# Designing a minibinder against TonB

The target is the energy transducer TonB from Thioalkalivibrio sp.

Target sequence: MEEGDGEPFEEPGFGAAYLNNPPPEYPRISQRRREQGTVVLWVSVAADGSPVNWRVERSSGHERLDDAALEAVSGWRFEPARRGNRPVAASVLVPMEFRLQ

Starting binder sequence: EDEDEEEEEFEDGDWKITIKIIFPEPGEDYYIVNVILVNTKEGLRFVNYSFKIPIDEKKSFSDVKAEARKIALELSEEASKEEGLPFRFLEQ

Folding the sequences together gives this model.
């Protein structure tokens, strides 16, 4: 039949310090125009941790912020998803929040 | 690039906090401050706050750094109350 009966699944990770994933820059024009919001990116992560494909899953409402998020994630490294001890390809949602104070 | 900003990084509770203070451009009378919060426990949340600190002849740059740090700690405290907002709210 099927299995999936004992091996835990861990989603891809992106927040650990050793990955050195720099934050997206807050665009200066967006700061002056007081644009803010949250971009949610969908990222396909290969078994070796490489981001293979990515897109805006949910726009911030501002193209400039969305583009900043896309630019940042294009250079990121990920911890691959795992099934048990085996790295596997999987996707993950990456929220990037831009807030004015 | 390094010449026009100052950066500090530390952890507080479940957050890795990065403070970047950007020196004024010509004609500007404020510092731009970015406070970046990354949740160290879940690794799924990343927030970049932006705000301004006005130039004040009575404030040293050390005072500006202290003000930025105080605000950063307040923001991390507020973010802790939100419990990883994007994913939890998306699931509901």
């Amino acid at each position: 039949m099927e299995e999936g009966d004992g091996e835990p699944f861990e989603e891809p990770g992106f927040g650990a310090a050793y990955l050195n994933n720099p934050p997206p820059e807050y665009p200066r024009i967006s700061q002056r125009r007081r644009e803010q919001g949250t971009v949610v990116l969908w990222v396909s992560v290969a078994a070796d941790g490489s981001p293979v494909n990515w897109r805006v899953e949910r726009s911030s409402g501002h193209e400039r912020l969305d583009d900043a998020a896309l630019e940042a994630v294009s250079g990121w490294r990920f911890e691959p998803a795992r099934r048990g001890n085996r790295p596997v390809a999987a996707s993950v949602l990456v929220p990037m929040e831009f807030r004015l104070q | 690039e390094d010449e026009d900003e100052e950066e500090e990084e530390f952890e507080d509770g479940d957050w890795k906090i990065t403070i970047k203070i950007i020196f004024p451009e010509p004609g500007e009378d404020y510092y731009i401050v970015n406070v970046i919060l990354v949740n160290t426990k879940e690794g799924l949340r990343f927030v970049n706050y932006s705000f301004k600190i006005p130039i004040d002849e009575k404030k040293s740059f050390s005072d500006v750094k202290a003000e930025a740090r105080k605000i950063a700690l307040e923001l991390s405290e507020e973010a802790s109350k939100e419990e990883g907002l994007p994913f939890r709210f998306l699931e509901q």

Nothing here is measured in a lab: the structures and the effect of each change all come from computer prediction.

## The target's helix and the paired strands

We begin with I32L, in the binder's third strand, where isoleucine rests against the target's helix at Q31. Relative to the starting design, this change makes the predicted interaction much stronger. Leucine touches the target's R32 as well as Q31, and binder F89 picks up target T38. Leucine branches one carbon farther from the backbone, which probably lets it reach both helix side chains. This design becomes our baseline.

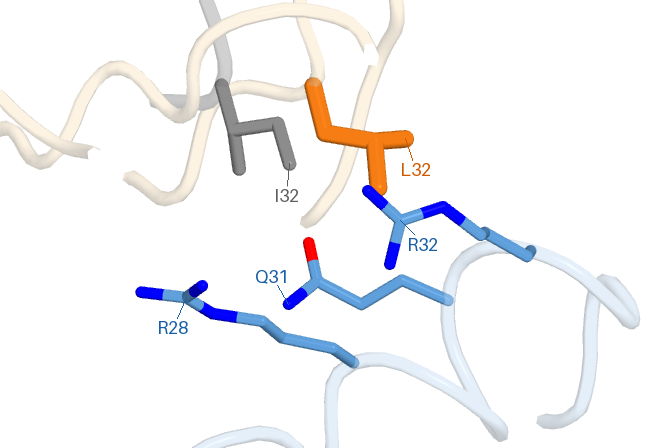
Binder change I32L beside target R28, Q31 and R32, with the old side chain gray, the new one orange and the target's residues blue. Only one of the repeated predictions is pictured each time, with dashes for its possible hydrogen bonds; the text follows the consensus of the predictions, so the two can differ.

Step two combines L32N, F46D, N48D and E82D. Binder L32 lies against target Q31 and R32, F46 against target P23 and W76, and E82 forms a salt bridge with target R99. Binder N48 contacts target P24 and Y26 and, like F46, pairs its backbone with the target's strand. The model says the interface weakens sharply, and it cannot place the binder reliably. Burying new charges and losing nonpolar surface could both hurt, but we can't separate the four changes.

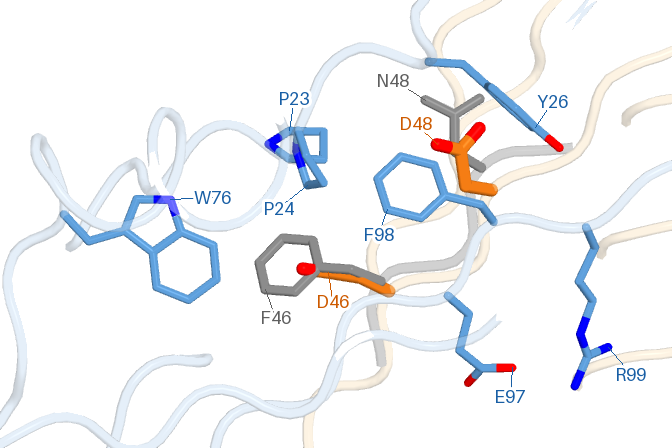
F46D and N48D, overlaid on the earlier pose, near target P23, P24, Y26, W76 and E97.

Next is N34G, in the binder's third strand, where asparagine hydrogen-bonds to target Q31. With glycine, the modelled complex seems far more loosely bound. Position 34 now only grazes Q31, although binder N48 gains contact with target F98. Glycine gives up the side-chain bond and is also a poor strand former, so it may loosen the sheet that faces the helix.

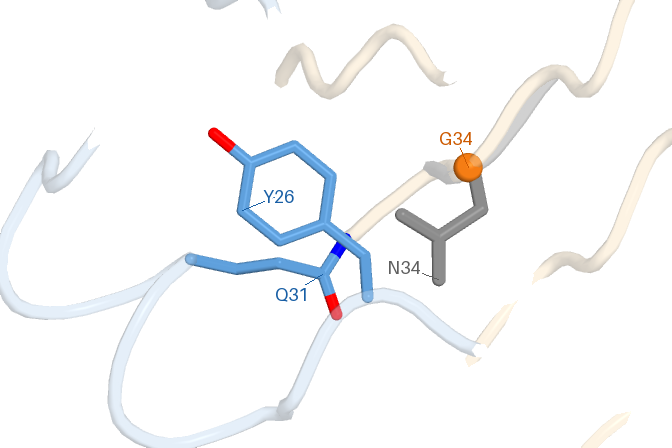
N34G beside target Y26 and Q31.

Step four brings E5F, V33S, L44I and N48R. Binder E5 forms a salt bridge with target R28, V33 brushes target Q31, and L44 leans on target F14 and G15. Binder N48 hydrogen-bonds to the backbone of target P24, lies against Y26 and pairs with E97 and R99. Against the baseline, the predicted interaction is much weaker, with no dependable binding mode. A long arginine may not fit at 48, though the other changes could contribute.

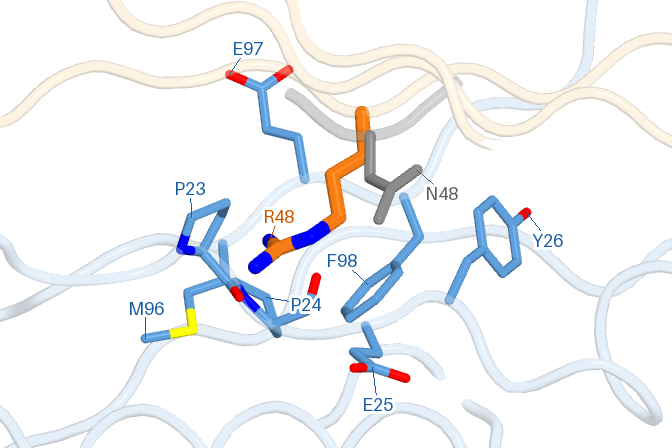
N48R, overlaid on the earlier pose, among target P23, P24, Y26 and F98.

Now take N48F alone, replacing that fourth-strand asparagine between the target's P24–Y26 loop and its strand. The model says the interface is greatly weakened, and it finds no convincing pose. Here one change is enough. A phenyl ring cannot donate a hydrogen bond to the backbone of P24, and it is probably too bulky where the two chains meet so closely.

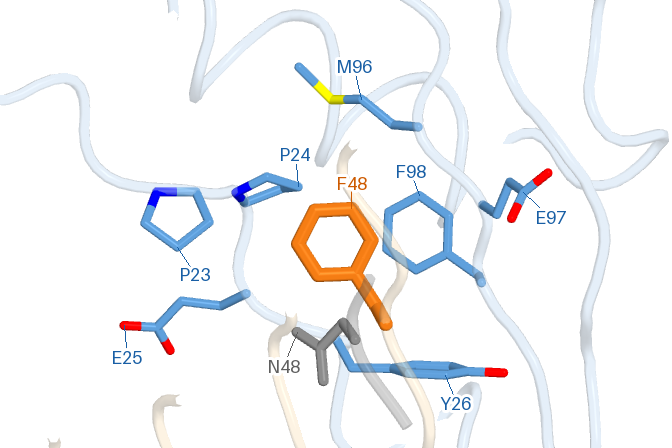
N48F among target P24, Y26, M96 and F98.

## The second strand and the contacts along the helix

Step six is I21V, at a residue in the binder's second strand with no steady target contact. With valine, the predicted complex seems more tightly bound. Valine doesn't reach the target either. Binder L44 gains target W76, while binder N34 loses its bond to Q31, and binder F46 and F89 lose contacts with target E97. These shifts don't explain the gain, which may come from packing within the binder. We carry I21V into the baseline.

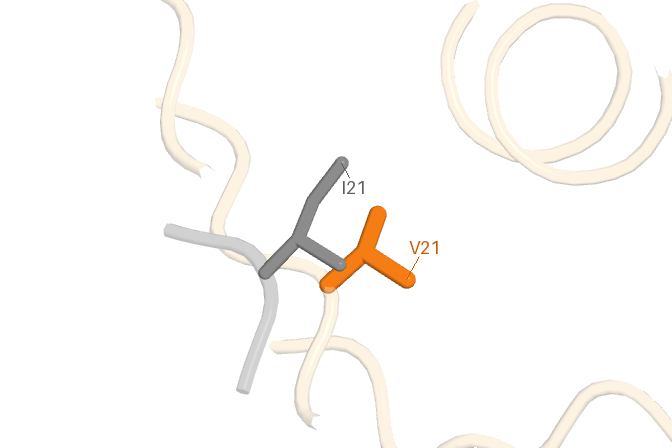
I21V, with no target residue close enough to draw.

K52Q changes a fourth-strand lysine that lies against target R34, placing two positive charges close together. Compared with the baseline, the predicted interaction is neither stronger nor weaker. Glutamine removes the like-charge pairing but hardly reaches R34, so perhaps a little repulsion and a little contact disappear together. The baseline keeps its lysine.

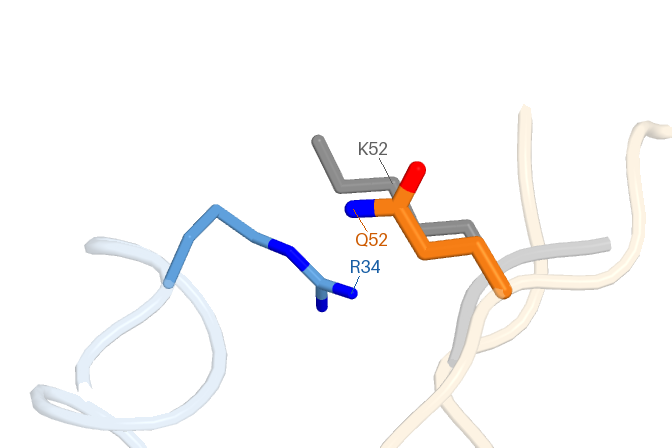
K52Q beside target R34.

Then comes S50A. This binder serine nestles against target Y26 and Q31, hydrogen-bonds to Q31, and pairs its backbone with target R99 and Q101. The model says alanine weakens the interface. The packing and backbone pairing survive, but the hydroxyl's bond is gone. That is the likely cost, even though binder N34 regains its own bond to Q31.

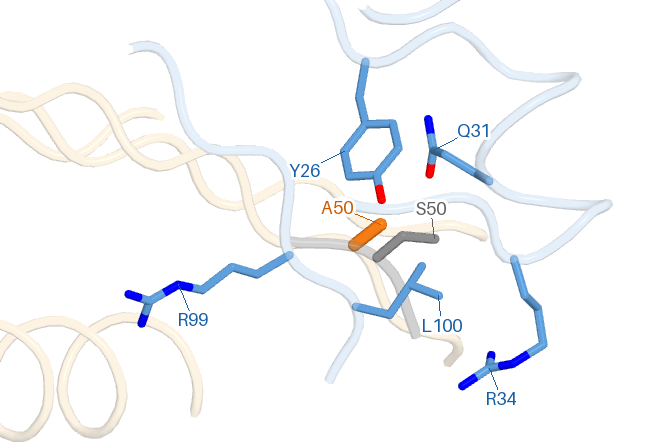
S50A among target Y26, Q31, R99 and L100.

Step nine is I22P, in the binder's second strand, where isoleucine presses against target R28. With proline, the modelled complex seems more loosely bound. Proline scarcely meets R28, and binder D4 and E5 both lose their salt bridges to it. Isoleucine may hold the arginine where those acids can reach it, and proline also lacks the backbone NH that strands use for pairing.

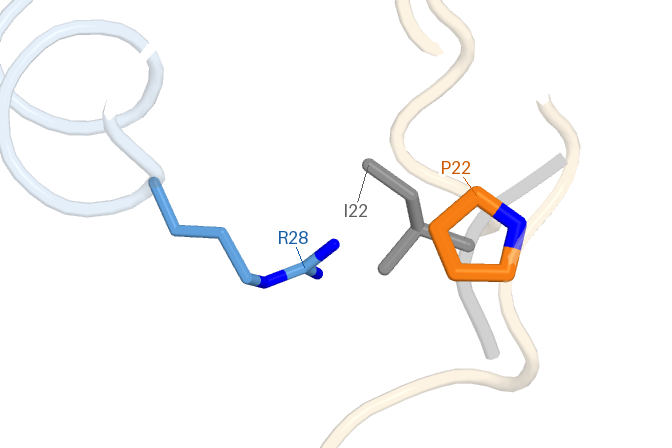
I22P beside target R28, with the old binder overlaid on the new pose.

L32M replaces the binder leucine that spans target Q31 and R32. Relative to the baseline, it makes the predicted interaction much weaker. Methionine keeps Q31 but loses R32, the same pattern isoleucine showed. Being nonpolar is apparently not enough here, and leucine's forked end seems to be what covers both residues.

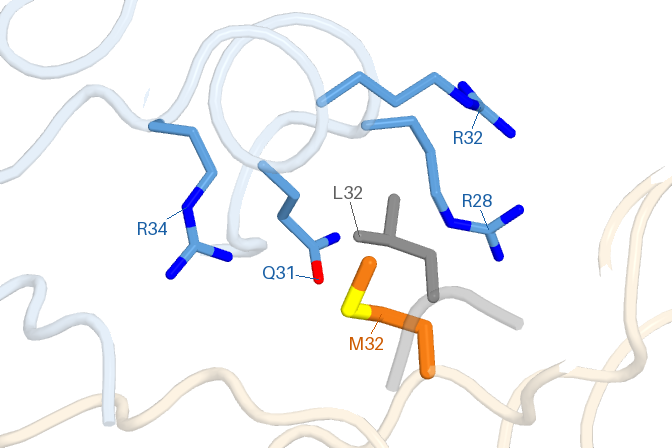
L32M beside target R28, Q31, R32 and R34.

## Aromatic side chains and the target's arginines

Y49D changes a tyrosine in the binder's fourth strand that lies along target R99 and hydrogen-bonds to it. The model says the interface weakens greatly, leaving no trustworthy pose. You might expect an acid to suit an arginine, but aspartate is short and a poor strand former. It probably cannot replace the broad surface that the ring offers R99.

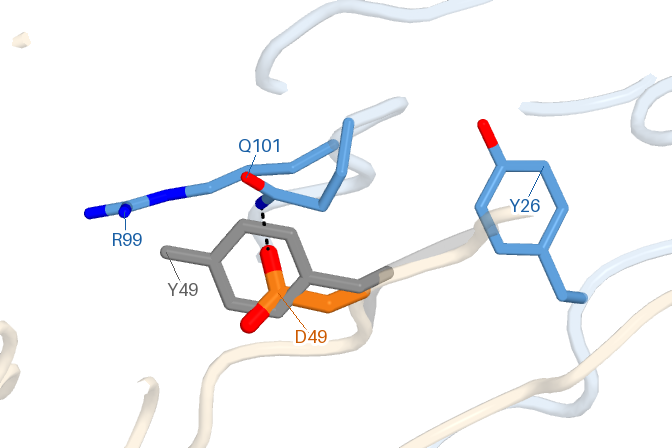
Y49D near target Y26, R99 and Q101.

Step twelve is Y30N, at a third-strand binder tyrosine that only skims target R32. With asparagine, the predicted complex seems more loosely bound. Position 30 no longer makes steady contact, and binder L44 loses target W76. So light a touch hardly explains the result, and the ring may also support the binder's own sheet.

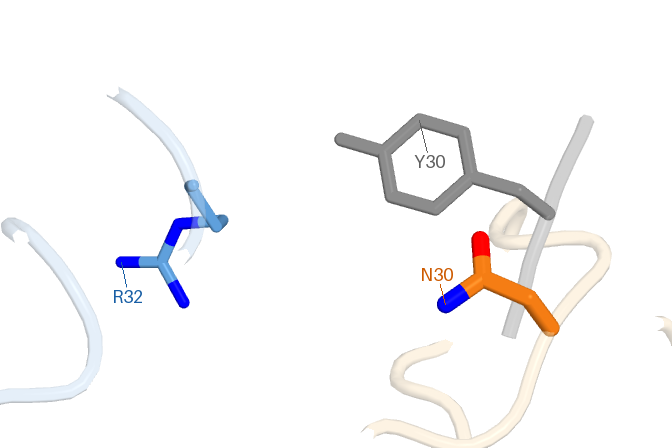
Y30N beside target R32.

With I22L we return to the binder isoleucine against target R28. Compared with the baseline, the predicted interaction is weaker. Leucine still lies against R28, but the salt bridge from binder D4 disappears, as it does with proline. Isoleucine's branch next to the backbone suits a strand and may position the arginine better.

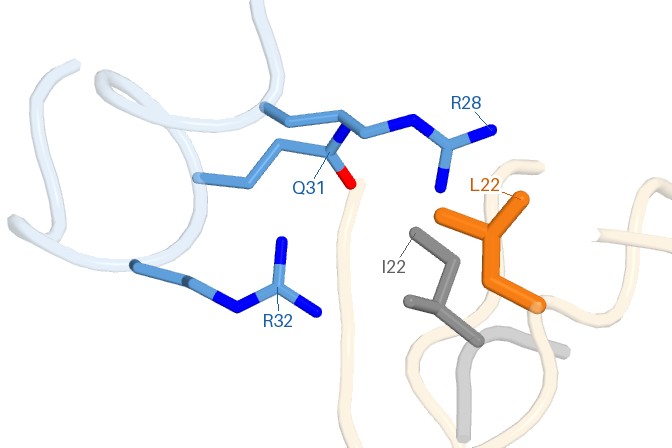
I22L near target R28, Q31 and R32.

Next is F87K, in the binder's second helix, where phenylalanine touches target P95. The model says this leaves the interface about as strong as before. Lysine makes no steady target contact, which suggests that the ring's contact with P95 contributes little. The baseline is unchanged.

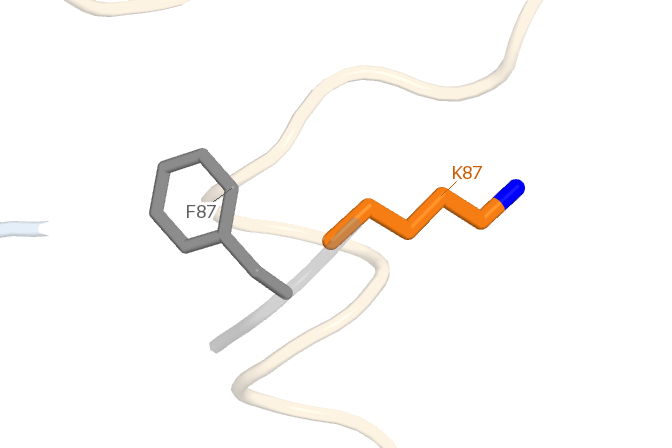
F87K, with the old binder overlaid on the new pose and no target residue close enough to draw.

F23E changes a binder loop phenylalanine that just brushes target R32. With glutamate, the modelled complex seems more loosely bound. The new acid forms no salt bridge with R32, nor any other steady target contact, and binder L44 loses target W76. The contacts offer little explanation, though the ring may help to shape its loop.

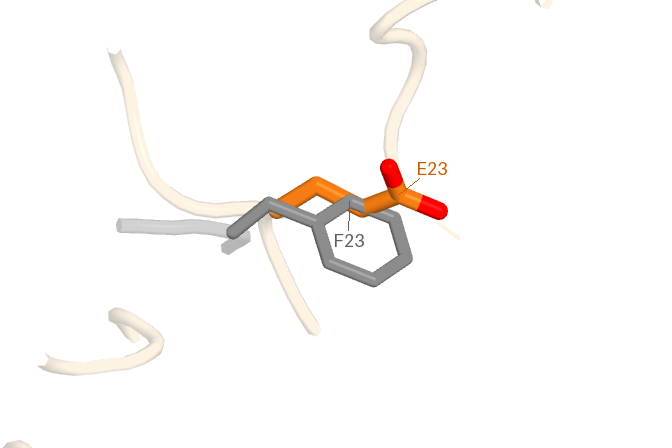
F23E, with no target residue close enough to draw.

## The fourth strand and its surroundings

Step sixteen combines R45E, N48Y, E82N and E91D. Binder R45 forms a salt bridge with target E97 while sitting near target R99, E82 bridges to R99, and E91 has no steady partner. Binder N48 contacts target P24, Y26 and F98 and pairs with E97 and R99. Against the baseline, the predicted interaction is far weaker, and no reliable pose emerges. Tyrosine at 48 echoes the phenylalanine result, but the changes also remove two salt bridges, so we cannot assign the loss to one.

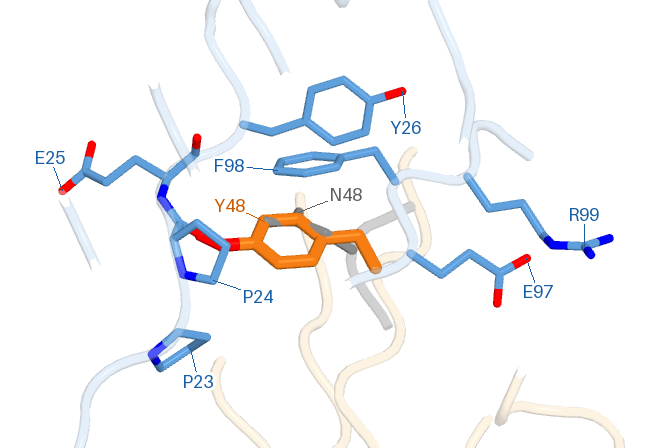
N48Y among target P24, Y26, E97, F98 and R99.

Step seventeen combines L44K, K52Q, P86N and E91M. Binder L44, in a loop, touches target F14, G15 and W76, and K52 lies against target R34. Binder P86 and E91 make no steady target contact. The model says this set strengthens the interface.

Lysine at 44 keeps only F14, but neighbouring binder G43 now forms a backbone hydrogen bond with target G15. Binder F46 gains F14, and N34 bonds to Q31 again. Q52 hardly reaches R34, and N86 and M91 stay clear of the target. A better-seated loop is a plausible reason, but only K52Q has been tried alone, with no clear effect, so no single change gets the credit. All four enter the baseline.

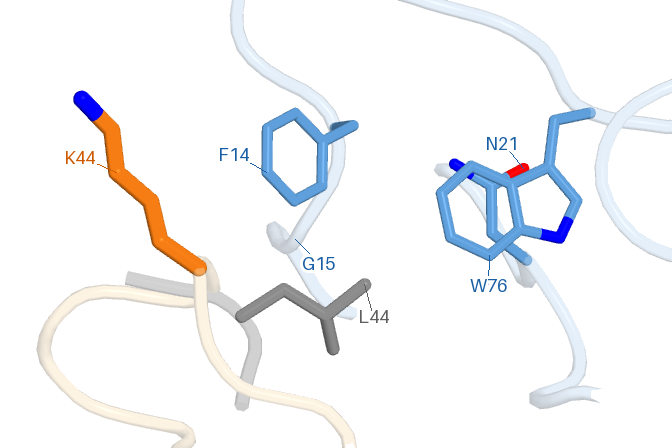
L44K near target F14, G15, N21 and W76.

On this new baseline we try S50A, where the binder serine still touches target Y26 and hydrogen-bonds to Q31. With alanine, the predicted complex seems more loosely bound. The backbone pairing holds and binder M91 gains target P95, but the hydroxyl's bond is lost and binder L32 slips off Q31. Seeing this in two backgrounds supports a role for the hydroxyl.

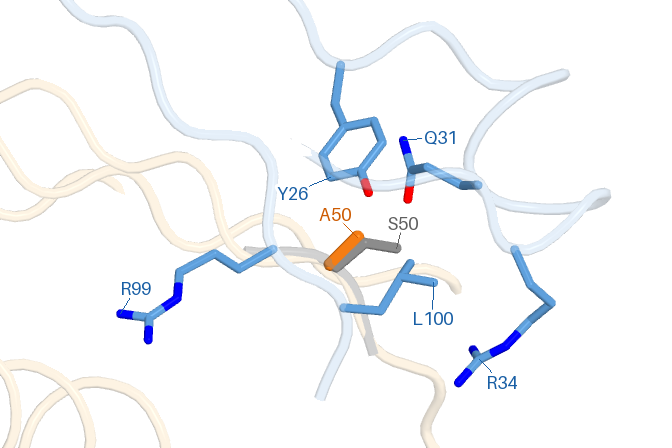
S50A beside target Y26, Q31, R34 and R99.

We also try I22L here, replacing the binder isoleucine that rests on target R28. Relative to the baseline, it makes the predicted interaction weaker. Leucine keeps that contact, but binder D4 and E5 lose their salt bridges to R28, and binder L32 loses target R32. New contacts, including one from binder E25 to R28, don't compensate. Again, isoleucine seems to organize this patch better.

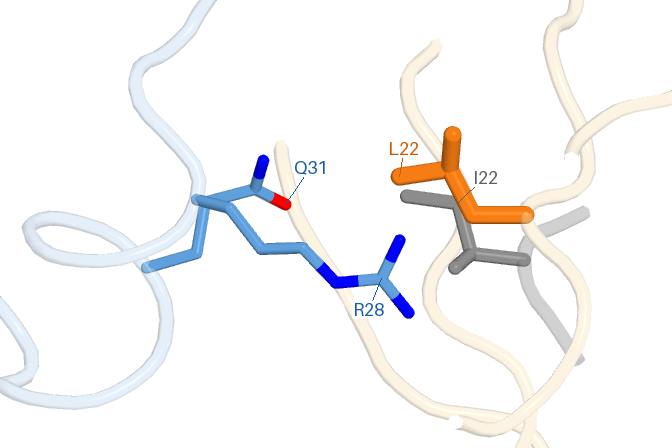
I22L beside target R28 and Q31.

## The interface as a whole

The best design comes from step seventeen and carries I21V, I32L, L44K, K52Q, P86N and E91M. It is predicted to bind much more strongly than the starting design, and its interface is modelled with confidence.

Final binder sequence: EDEDEEEEEFEDGDWKITIKVIFPEPGEDYYLVNVILVNTKEGKRFVNYSFQIPIDEKKSFSDVKAEARKIALELSEEASKEEGLNFRFLMQ

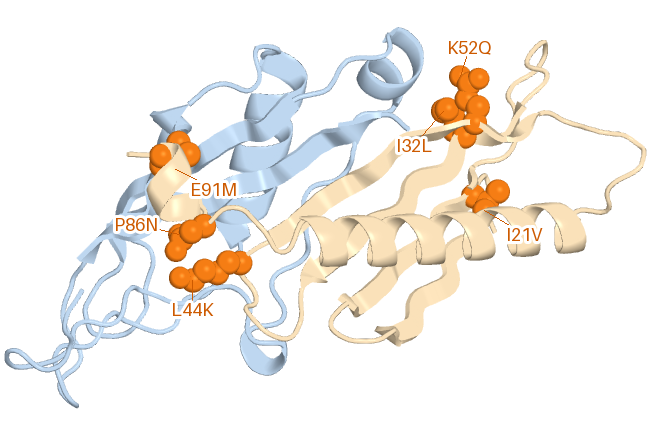
The whole final complex, with the target pale blue, the binder pale orange and the side chains that differ from the start as orange spheres.

So what does this target want? The predictions favor a binder strand, here the fourth, paired backbone to backbone with target E97, R99 and Q101. Along it they favor a compact asparagine at 48 bonding to the backbone of target P24, a tyrosine ring at 49 against target R99, and a serine hydroxyl at 50 for target Q31. Binder F46 covers target F14, P23 and W76, while binder R45 and E82 form salt bridges with target E97 and R99, although none of these three is tested alone.

At the target's helix, the predictions favor particular shapes. Binder position 32 does best with leucine across Q31 and R32, position 34 with asparagine beside Q31, and position 22 with isoleucine against R28, accompanied by the acids D4 and E5. Away from direct contact, valine is preferred to isoleucine at 21, and the rings at 23 and 30 are worth keeping. Positions 52 and 87 tolerate the polar replacements tried.

The predictions argue against a bulky ring at 48, glycine at 34, proline at 22, and trading a ring for an acid just because an arginine is nearby. They also caution against treating nonpolar side chains as interchangeable: going from isoleucine to leucine helps at 32 and hurts at 22.